The target is a reverse transcriptase zinc-binding domain-containing protein from Mycena.

Target sequence: MPSSKFRKLTSSLPRKHSSLLFQLRSQHAPLAKHLFRLKKAPSPICQCCGLHEETVAHFLHFCPAHTHARRILRATNRLAAHTKHLLTDASILPDFFIFIQRSGRFHAVYGDFRELERPEEK

Starting nanobody, numbered sequentially along its chain: QVQLVETGGGLVQPGGSLRLSCTASGFTFSINSWTWYRQAPGKQRELVAVINTRSPYKNYTDSVRGRFTISRDNTKNMVYLQMNSLKPEDTAVYYCNVNVGSSWGQGTQVTVSS

All structures and binding effects described here are computed rather than measured.

Problem: Is the nanobody mutant Phe29→Val, Ser33→Phe predicted to gain or lose affinity?

Solution: It is predicted to lose affinity, so the starting design remains the reference, the best design so far. In CDR1, Phe29 rests against target Gly104 and His107, while Ser33 grazes target Cys48 and Ala65. The mutant cannot be placed reliably; lost packing at 29 or crowding at 33 could be responsible.

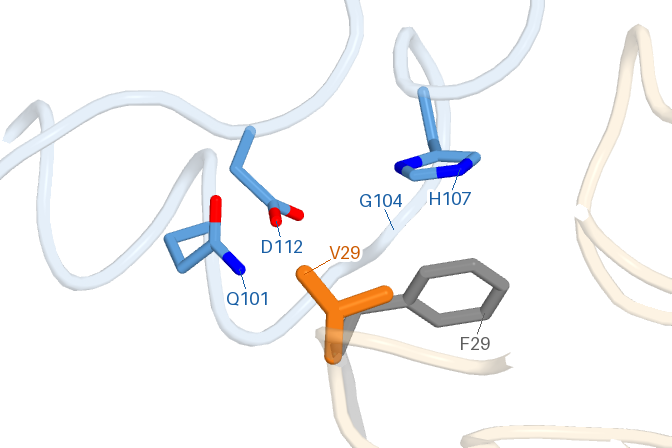
Phe29→Val overlaid on the earlier pose, with the old side chain gray, the new one orange, and target Gln101, Gly104, His107 and Asp112 blue. In every panel, a dashed line is a polar contact in that particular model; the text follows the consensus of the predictions, so the two can differ.

Problem: What is the expected binding outcome of Thr28→Val, Asn97→Ile and Asn99→Arg?

Solution: Diminished binding is expected, and the reference stands. Binder Thr28 hydrogen-bonds to target Asp112, and binder Asn99 to the backbone of target Ser103; binder Asn97 only brushes target Gln47. Valine lacks threonine's hydroxyl and arginine needs more room, but without a dependable model these explanations are tentative.

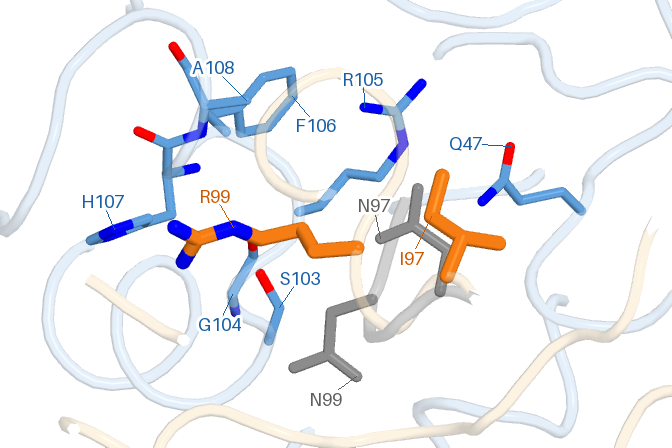
Asn99→Arg and Asn97→Ile overlaid near target Gln47, Ser103 and Arg105.

Problem: Is the Asn52→Thr, Tyr57→Phe mutant expected to keep, gain or lose binding?

Solution: It is expected to gain binding and becomes the reference. These CDR2 residues give up hydrogen bonds to the target backbone, at Pro64 and Cys49 respectively. Thr52 now packs against target Ala65, and Phe57 preserves the ring's contacts with target Cys49, Leu51 and Pro64. This largely nonpolar patch may suit less polar partners, which are easier to remove from water.

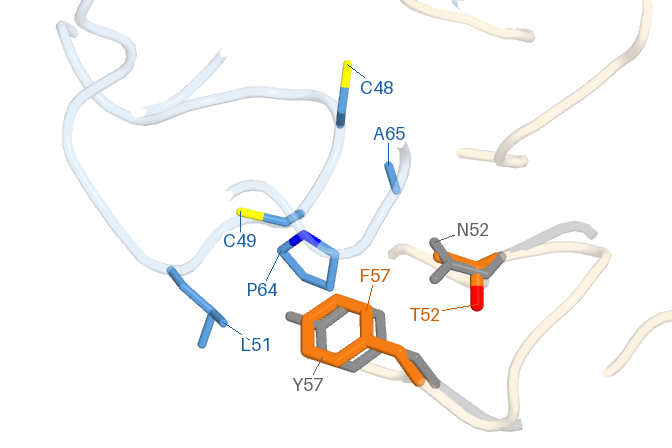
Tyr57→Phe and Asn52→Thr beside target Cys49, Leu51, Pro64 and Ala65.

Problem: Evaluate the effect of Arg54→Asn, Asn99→Ala and Val100→Phe on predicted affinity.

Solution: Predicted affinity decreases, and the mutations are dropped. In CDR2, Arg54 both packs against and hydrogen-bonds to target His68. In CDR3, Asn99 lies against target Gly104, and Val100 against target Gln47, Cys48 and Arg105. No clear binding mode emerges; shorter reach at 54 or a poorly accommodated ring at 100 may contribute.

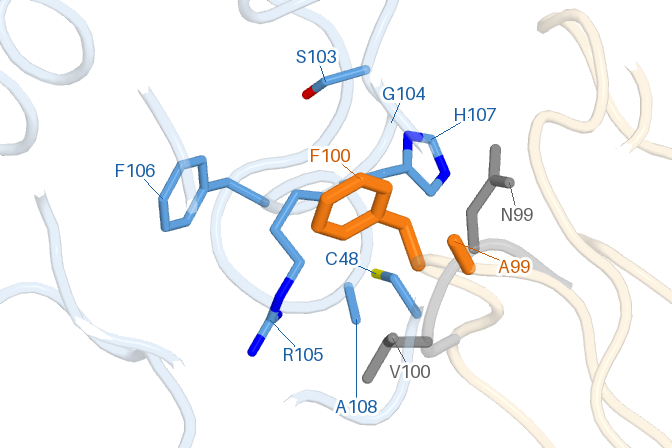
Val100→Phe and Asn99→Ala overlaid near target Cys48, Gly104 and Arg105.

Problem: Is the Ser33→Pro, Gly101→Ser mutant predicted to bind more tightly than the reference?

Solution: No; predicted binding is much weaker, so the reference stays. Binder Ser33 has only glancing contact with target Cys48 and Ala65, as does binder Gly101 with target Ala108, which hardly explains the loss. The mutant's placement is uncertain, though either mutation could reshape a loop by restricting its backbone.

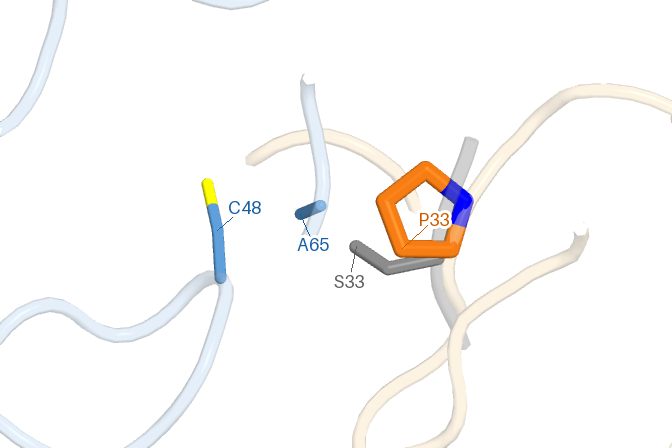
Ser33→Pro overlaid near target Cys48 and Ala65.

Problem: Say whether Asn32→Thr, Thr35→Val and Val50→Phe together raise or lower computed affinity.

Solution: They lower computed affinity sharply and are discarded. In the reference, CDR1 hydrogen-bonds to the target backbone, Asn32 reaching target Arg102 and Ser103, and Thr35 reaching target Gln47. Binder Val50 touches target Cys49. Disrupted hydrogen bonds and crowding by phenylalanine are plausible causes, although the mutant yields no trustworthy complex.

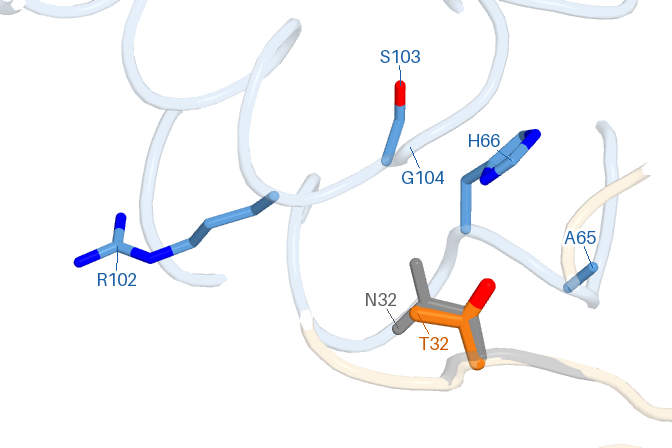
Asn32→Thr overlaid near target Ala65, Arg102 and Ser103.

Problem: What binding outcome is expected from Val100→Tyr?

Solution: Greatly diminished binding is expected, and the reference is unchanged. Binder Val100 fits against target Gln47, Cys48 and Arg105, whereas the tyrosine mutant finds no convincing fit. With CDR3 as it stands, the larger ring apparently cannot take valine's place.

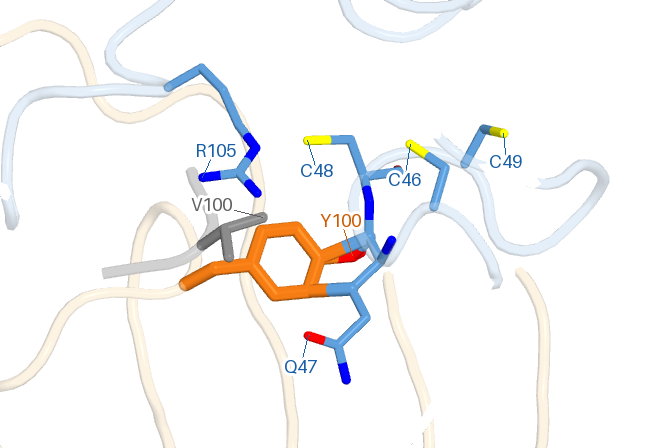
Val100→Tyr beside target Gln47, Cys48 and Arg105.

Problem: Should the Phe57→Leu, Asn99→Ser, Val100→Glu mutant be expected to keep, gain or lose binding?

Solution: A large loss is expected, so it is set aside. The mutations replace the ring lying on target Cys49, Leu51 and Pro64, the asparagine beside target Gly104, and the valine against target Gln47, Cys48 and Arg105. The new contacts are unresolved; reduced packing or a partly buried glutamate charge could be costly.

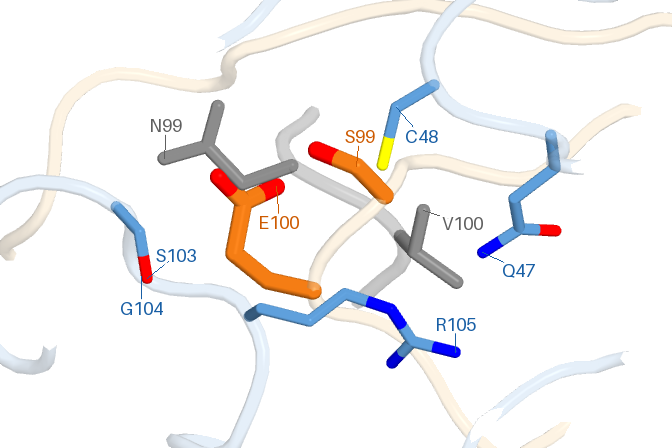
Val100→Glu and Asn99→Ser beside target Gln47, Cys48, Gly104 and Arg105.

Problem: Evaluate how Asn99→Pro with Val100→Tyr affects modelled affinity.

Solution: Modelled affinity increases greatly, making this the reference. Binder residue 99 leaves target Gly104 to pack against target Gln47 and Cys48. Tyr100 retains valine's packing partners, adds target Glu54, and hydrogen-bonds to both that glutamate and the backbone of target Gln47. Since tyrosine alone is unfavorable, proline makes the difference, perhaps by bracing CDR3 in a shape that accommodates the ring.

Elsewhere, binder Thr35, Tyr37 and Leu47 release target Gln47. Binder Asn32 gains packing against target Ala65, while binder Ser33 and Ser55 form hydrogen bonds to the target backbone at Cys48 and Pro64 respectively.

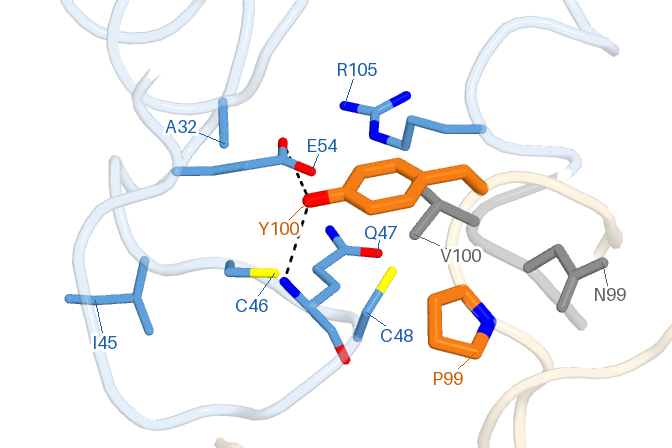
Val100→Tyr and Asn99→Pro beside target Gln47, Cys48, Glu54 and Arg105.

Problem: Is the Asn59→Leu, Pro99→His mutant modelled to bind more tightly than the reference?

Solution: No; modelled binding is far weaker, and neither mutation is kept. Leucine's side chain cannot reproduce the hydrogen bond from binder Asn59 to the backbone of target Gly50. Histidine replaces the compact, rigid proline against target Gln47 and Cys48. Either could matter, and the mutant's orientation remains undetermined.

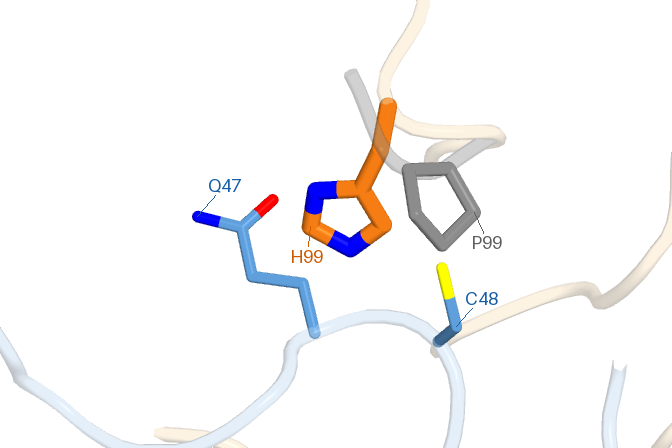
Pro99→His overlaid near target Gln47 and Cys48.

Problem: Does the Thr52→Ile, Ser55→Leu mutant gain or lose predicted affinity?

Solution: It loses predicted affinity, leaving the reference in place. In CDR2, Ile52 touches target Pro64 and Ala65 just as threonine does. Leu55 exchanges serine's hydrogen bond to the backbone of target Pro64 for packing against that residue and target Thr67. Binder Tyr37 regains target Gln47, but binder Phe57 loses target Cys49. The added packing seemingly fails to repay these losses.

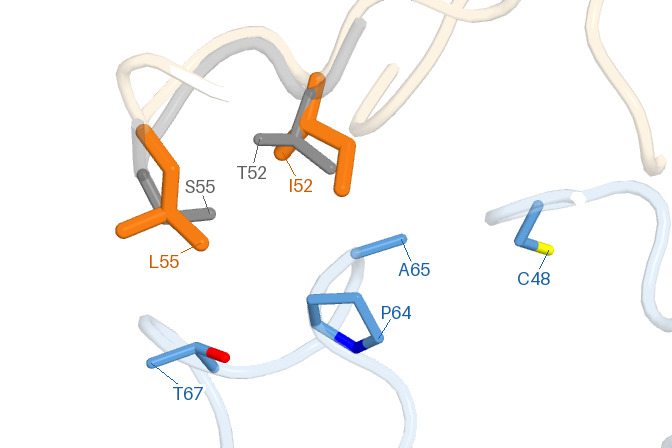
Thr52→Ile and Ser55→Leu beside target Pro64, Ala65 and Thr67.

Problem: What is the expected effect of Gly101→Ser on binding?

Solution: Improved binding is expected, and Ser101 joins the reference. Neither residue contacts the target consistently, so the benefit is probably indirect, perhaps from a less flexible CDR3. The backbone of binder Tyr100 gains a hydrogen bond to target Gln47, and binder Asn59 gains one to the backbone of target Cys49. This casts suspicion on proline in the earlier Ser33→Pro, Gly101→Ser mutant, although CDR3 has since changed.

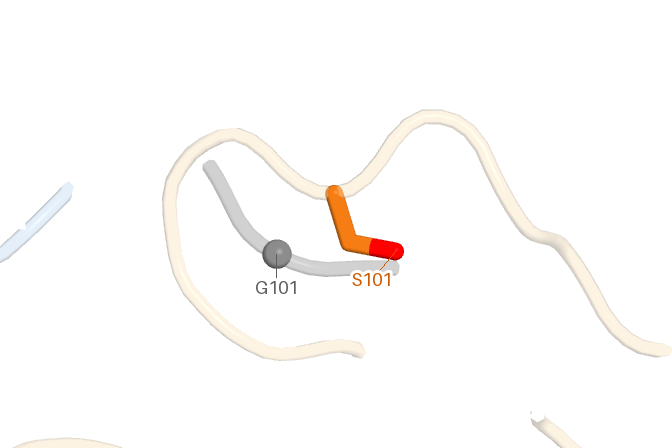
Gly101→Ser, with no target residue close enough to draw.

Problem: Is the Phe29→Ile, Ser30→Thr, Asn32→Val mutant expected to keep, gain or lose binding?

Solution: A gain is expected, and these CDR1 mutations all carry forward. Ile29 maintains contact with target His107, while residue 30 stays peripheral, skimming target Arg102. Val32 gives up hydrogen bonds to the backbone of target Arg102 and Ser103, but extends its packing from target Ala65 to Cys48 and His66. That nonpolar fit may drive the gain, though it is not tested alone. Binder Asn59 loses its bond to target Cys49.

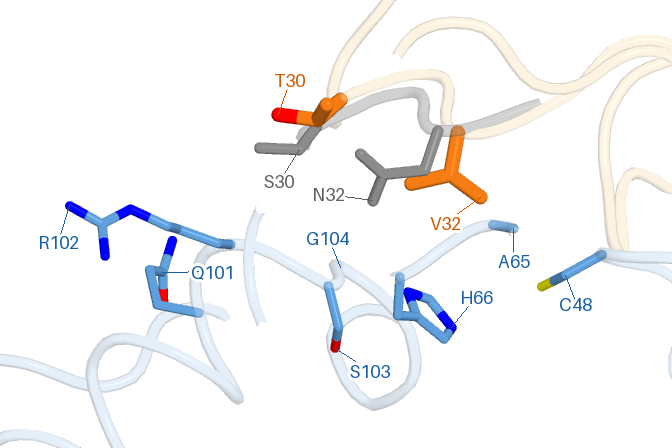
Asn32→Val and Ser30→Thr beside target Cys48, Ala65, His66 and Arg102.

Problem: Assess the effect of Pro99→Leu on computed affinity.

Solution: Computed affinity falls steeply, so the reference keeps Pro99. Proline nestles against target Gln47 and Cys48, whereas the leucine mutant has no well-defined placement. Hydrophobicity alone seems insufficient here; proline's compact shape or backbone constraint probably matters.

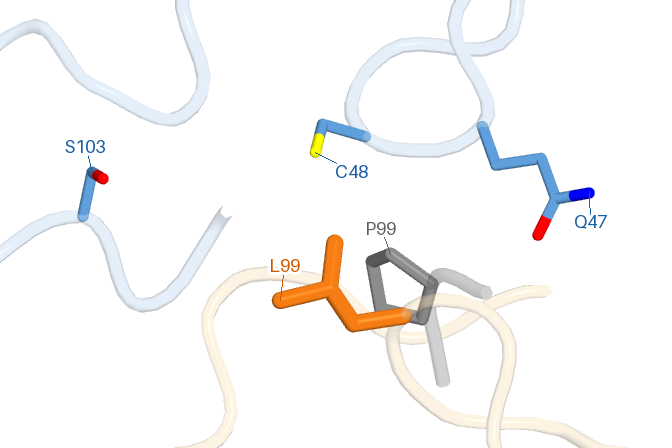
Pro99→Leu overlaid near target Gln47, Cys48 and Ser103.

Problem: Do Val98→Asp and Tyr100→Val give tighter predicted binding than the reference?

Solution: No; predicted binding is much weaker, and both are rejected. Binder residue 98 loses its faint contact with target Gln47. Val100 touches target Gly104 and Arg105, forfeiting tyrosine's hydrogen bonds and its packing against target Gln47, Cys48 and Glu54, a likely source of the loss. Binder Thr35 and Tyr37 recover hydrogen bonds to target Gln47, and binder Ser33 replaces Val32 in packing against target Cys48, evidently without compensating.

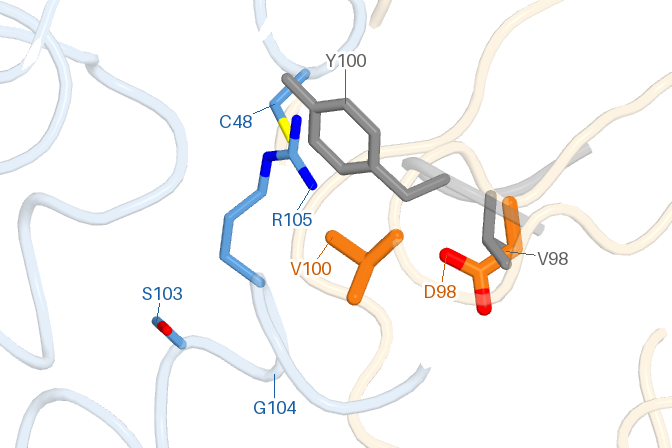
Tyr100→Val and Val98→Asp, with the old binder overlaid on the new pose, near target Cys48, Gly104 and Arg105.

Problem: Say whether the Ser33→Thr, Ser55→Gly, Tyr100→Arg mutant gains or loses modelled affinity.

Solution: It loses modelled affinity heavily, and the reference holds. The binder's serines bond to the target backbone at Cys48 and Pro64, and its tyrosine to target Gln47 and Glu54. The new geometry is uncertain, but glycine has no hydroxyl to offer, and arginine might be repelled by target Arg105.

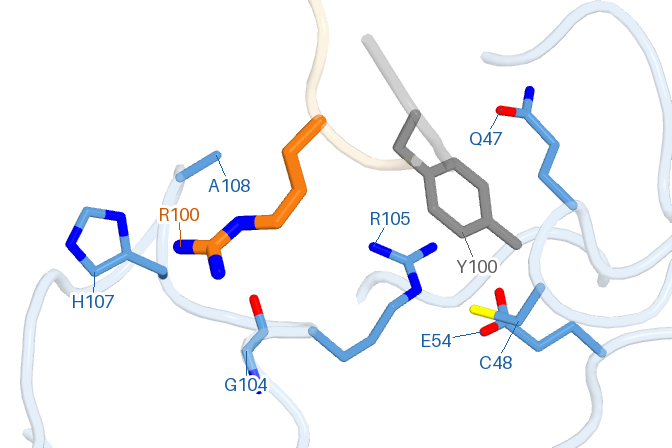
Tyr100→Arg overlaid near target Gln47, Glu54 and Arg105.

Problem: What binding outcome is expected from Ile29→Gly, Arg54→Ser and Tyr100→Pro?

Solution: Much poorer binding is expected, so none is retained. Binder Gly29 lets go of target His107, and binder Ser54 touches target His68 without arginine's hydrogen bond. Of tyrosine's partners, Pro100 keeps only target Arg105. Binder Val32 also loses target Cys48. The smaller side chains probably weaken the interface in several places at once.

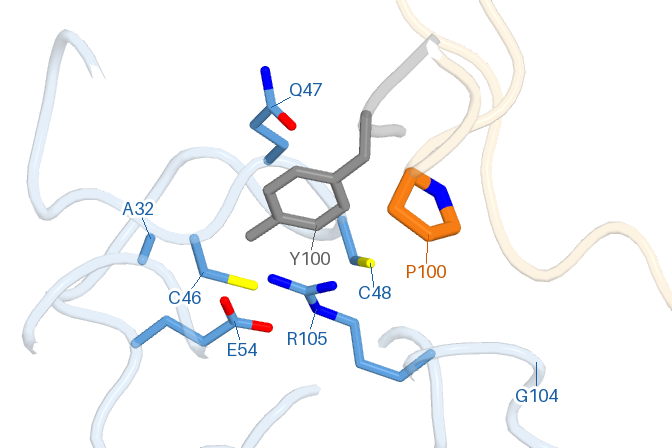
Tyr100→Pro beside target Gln47, Cys48, Glu54 and Arg105.

Problem: Is the Val32→Ser, Pro56→Asp mutant expected to keep, gain or lose binding?

Solution: A large loss is expected, and the reference stays. Binder Ser32 makes no lasting contact where valine packs against target Cys48, Ala65 and His66. Neither residue at binder position 56 engages the target steadily, yet neighboring Ser55 loses its bond to the backbone of target Pro64, suggesting that proline helps shape CDR2.

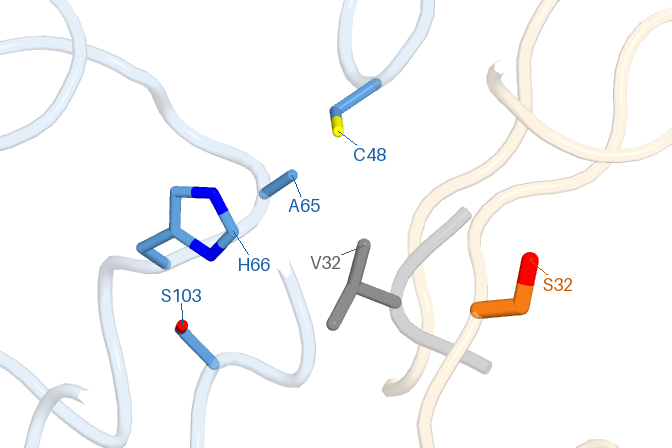
Val32→Ser beside target Cys48, Ala65 and His66.

The best design overall carries Phe29→Ile, Ser30→Thr, Asn32→Val, Asn52→Thr, Tyr57→Phe, Asn99→Pro, Val100→Tyr and Gly101→Ser. It is predicted to bind far better than the starting nanobody, with a confidently modelled interface.

Final sequence: QVQLVETGGGLVQPGGSLRLSCTASGFTITIVSWTWYRQAPGKQRELVAVITTRSPFKNYTDSVRGRFTISRDNTKNMVYLQMNSLKPEDTAVYYCNVPYSSSWGQGTQVTVSS

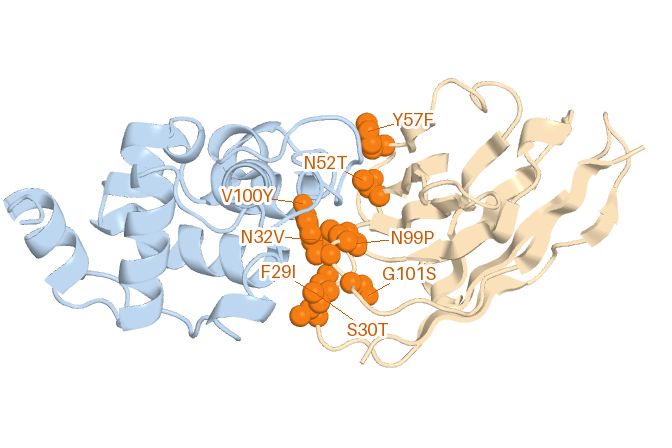
The final complex, with the target pale blue, the binder pale orange and the mutated side chains as orange spheres.

The predictions favor a binder that gathers its loops around target Gln47, Cys48 and Cys49. In CDR3, they favor rigid Pro99 paired with Tyr100, which supplies aromatic packing and hydrogen bonds to target Gln47 and Glu54, supported indirectly by Ser101. In CDR1, they favor nonpolar Val32 against target Cys48, Ala65 and His66, and Ile29 against target His107. In CDR2, compact Val50 and Thr52 and aromatic Phe57 cover the target patch of Cys49, Leu51, Pro64 and Ala65. The favored design also keeps polar Ser33, Ser55 and Asn59 bonded to the target backbone, and long Arg54 bonded to target His68.

The clearest things to avoid in the binder are replacing Pro99 and installing Tyr100 without it. Evidence from combined mutations also argues against replacing that tyrosine, putting serine at 32, adding bulk at 33 or 50, and disturbing Arg54, Ser55 or Pro56.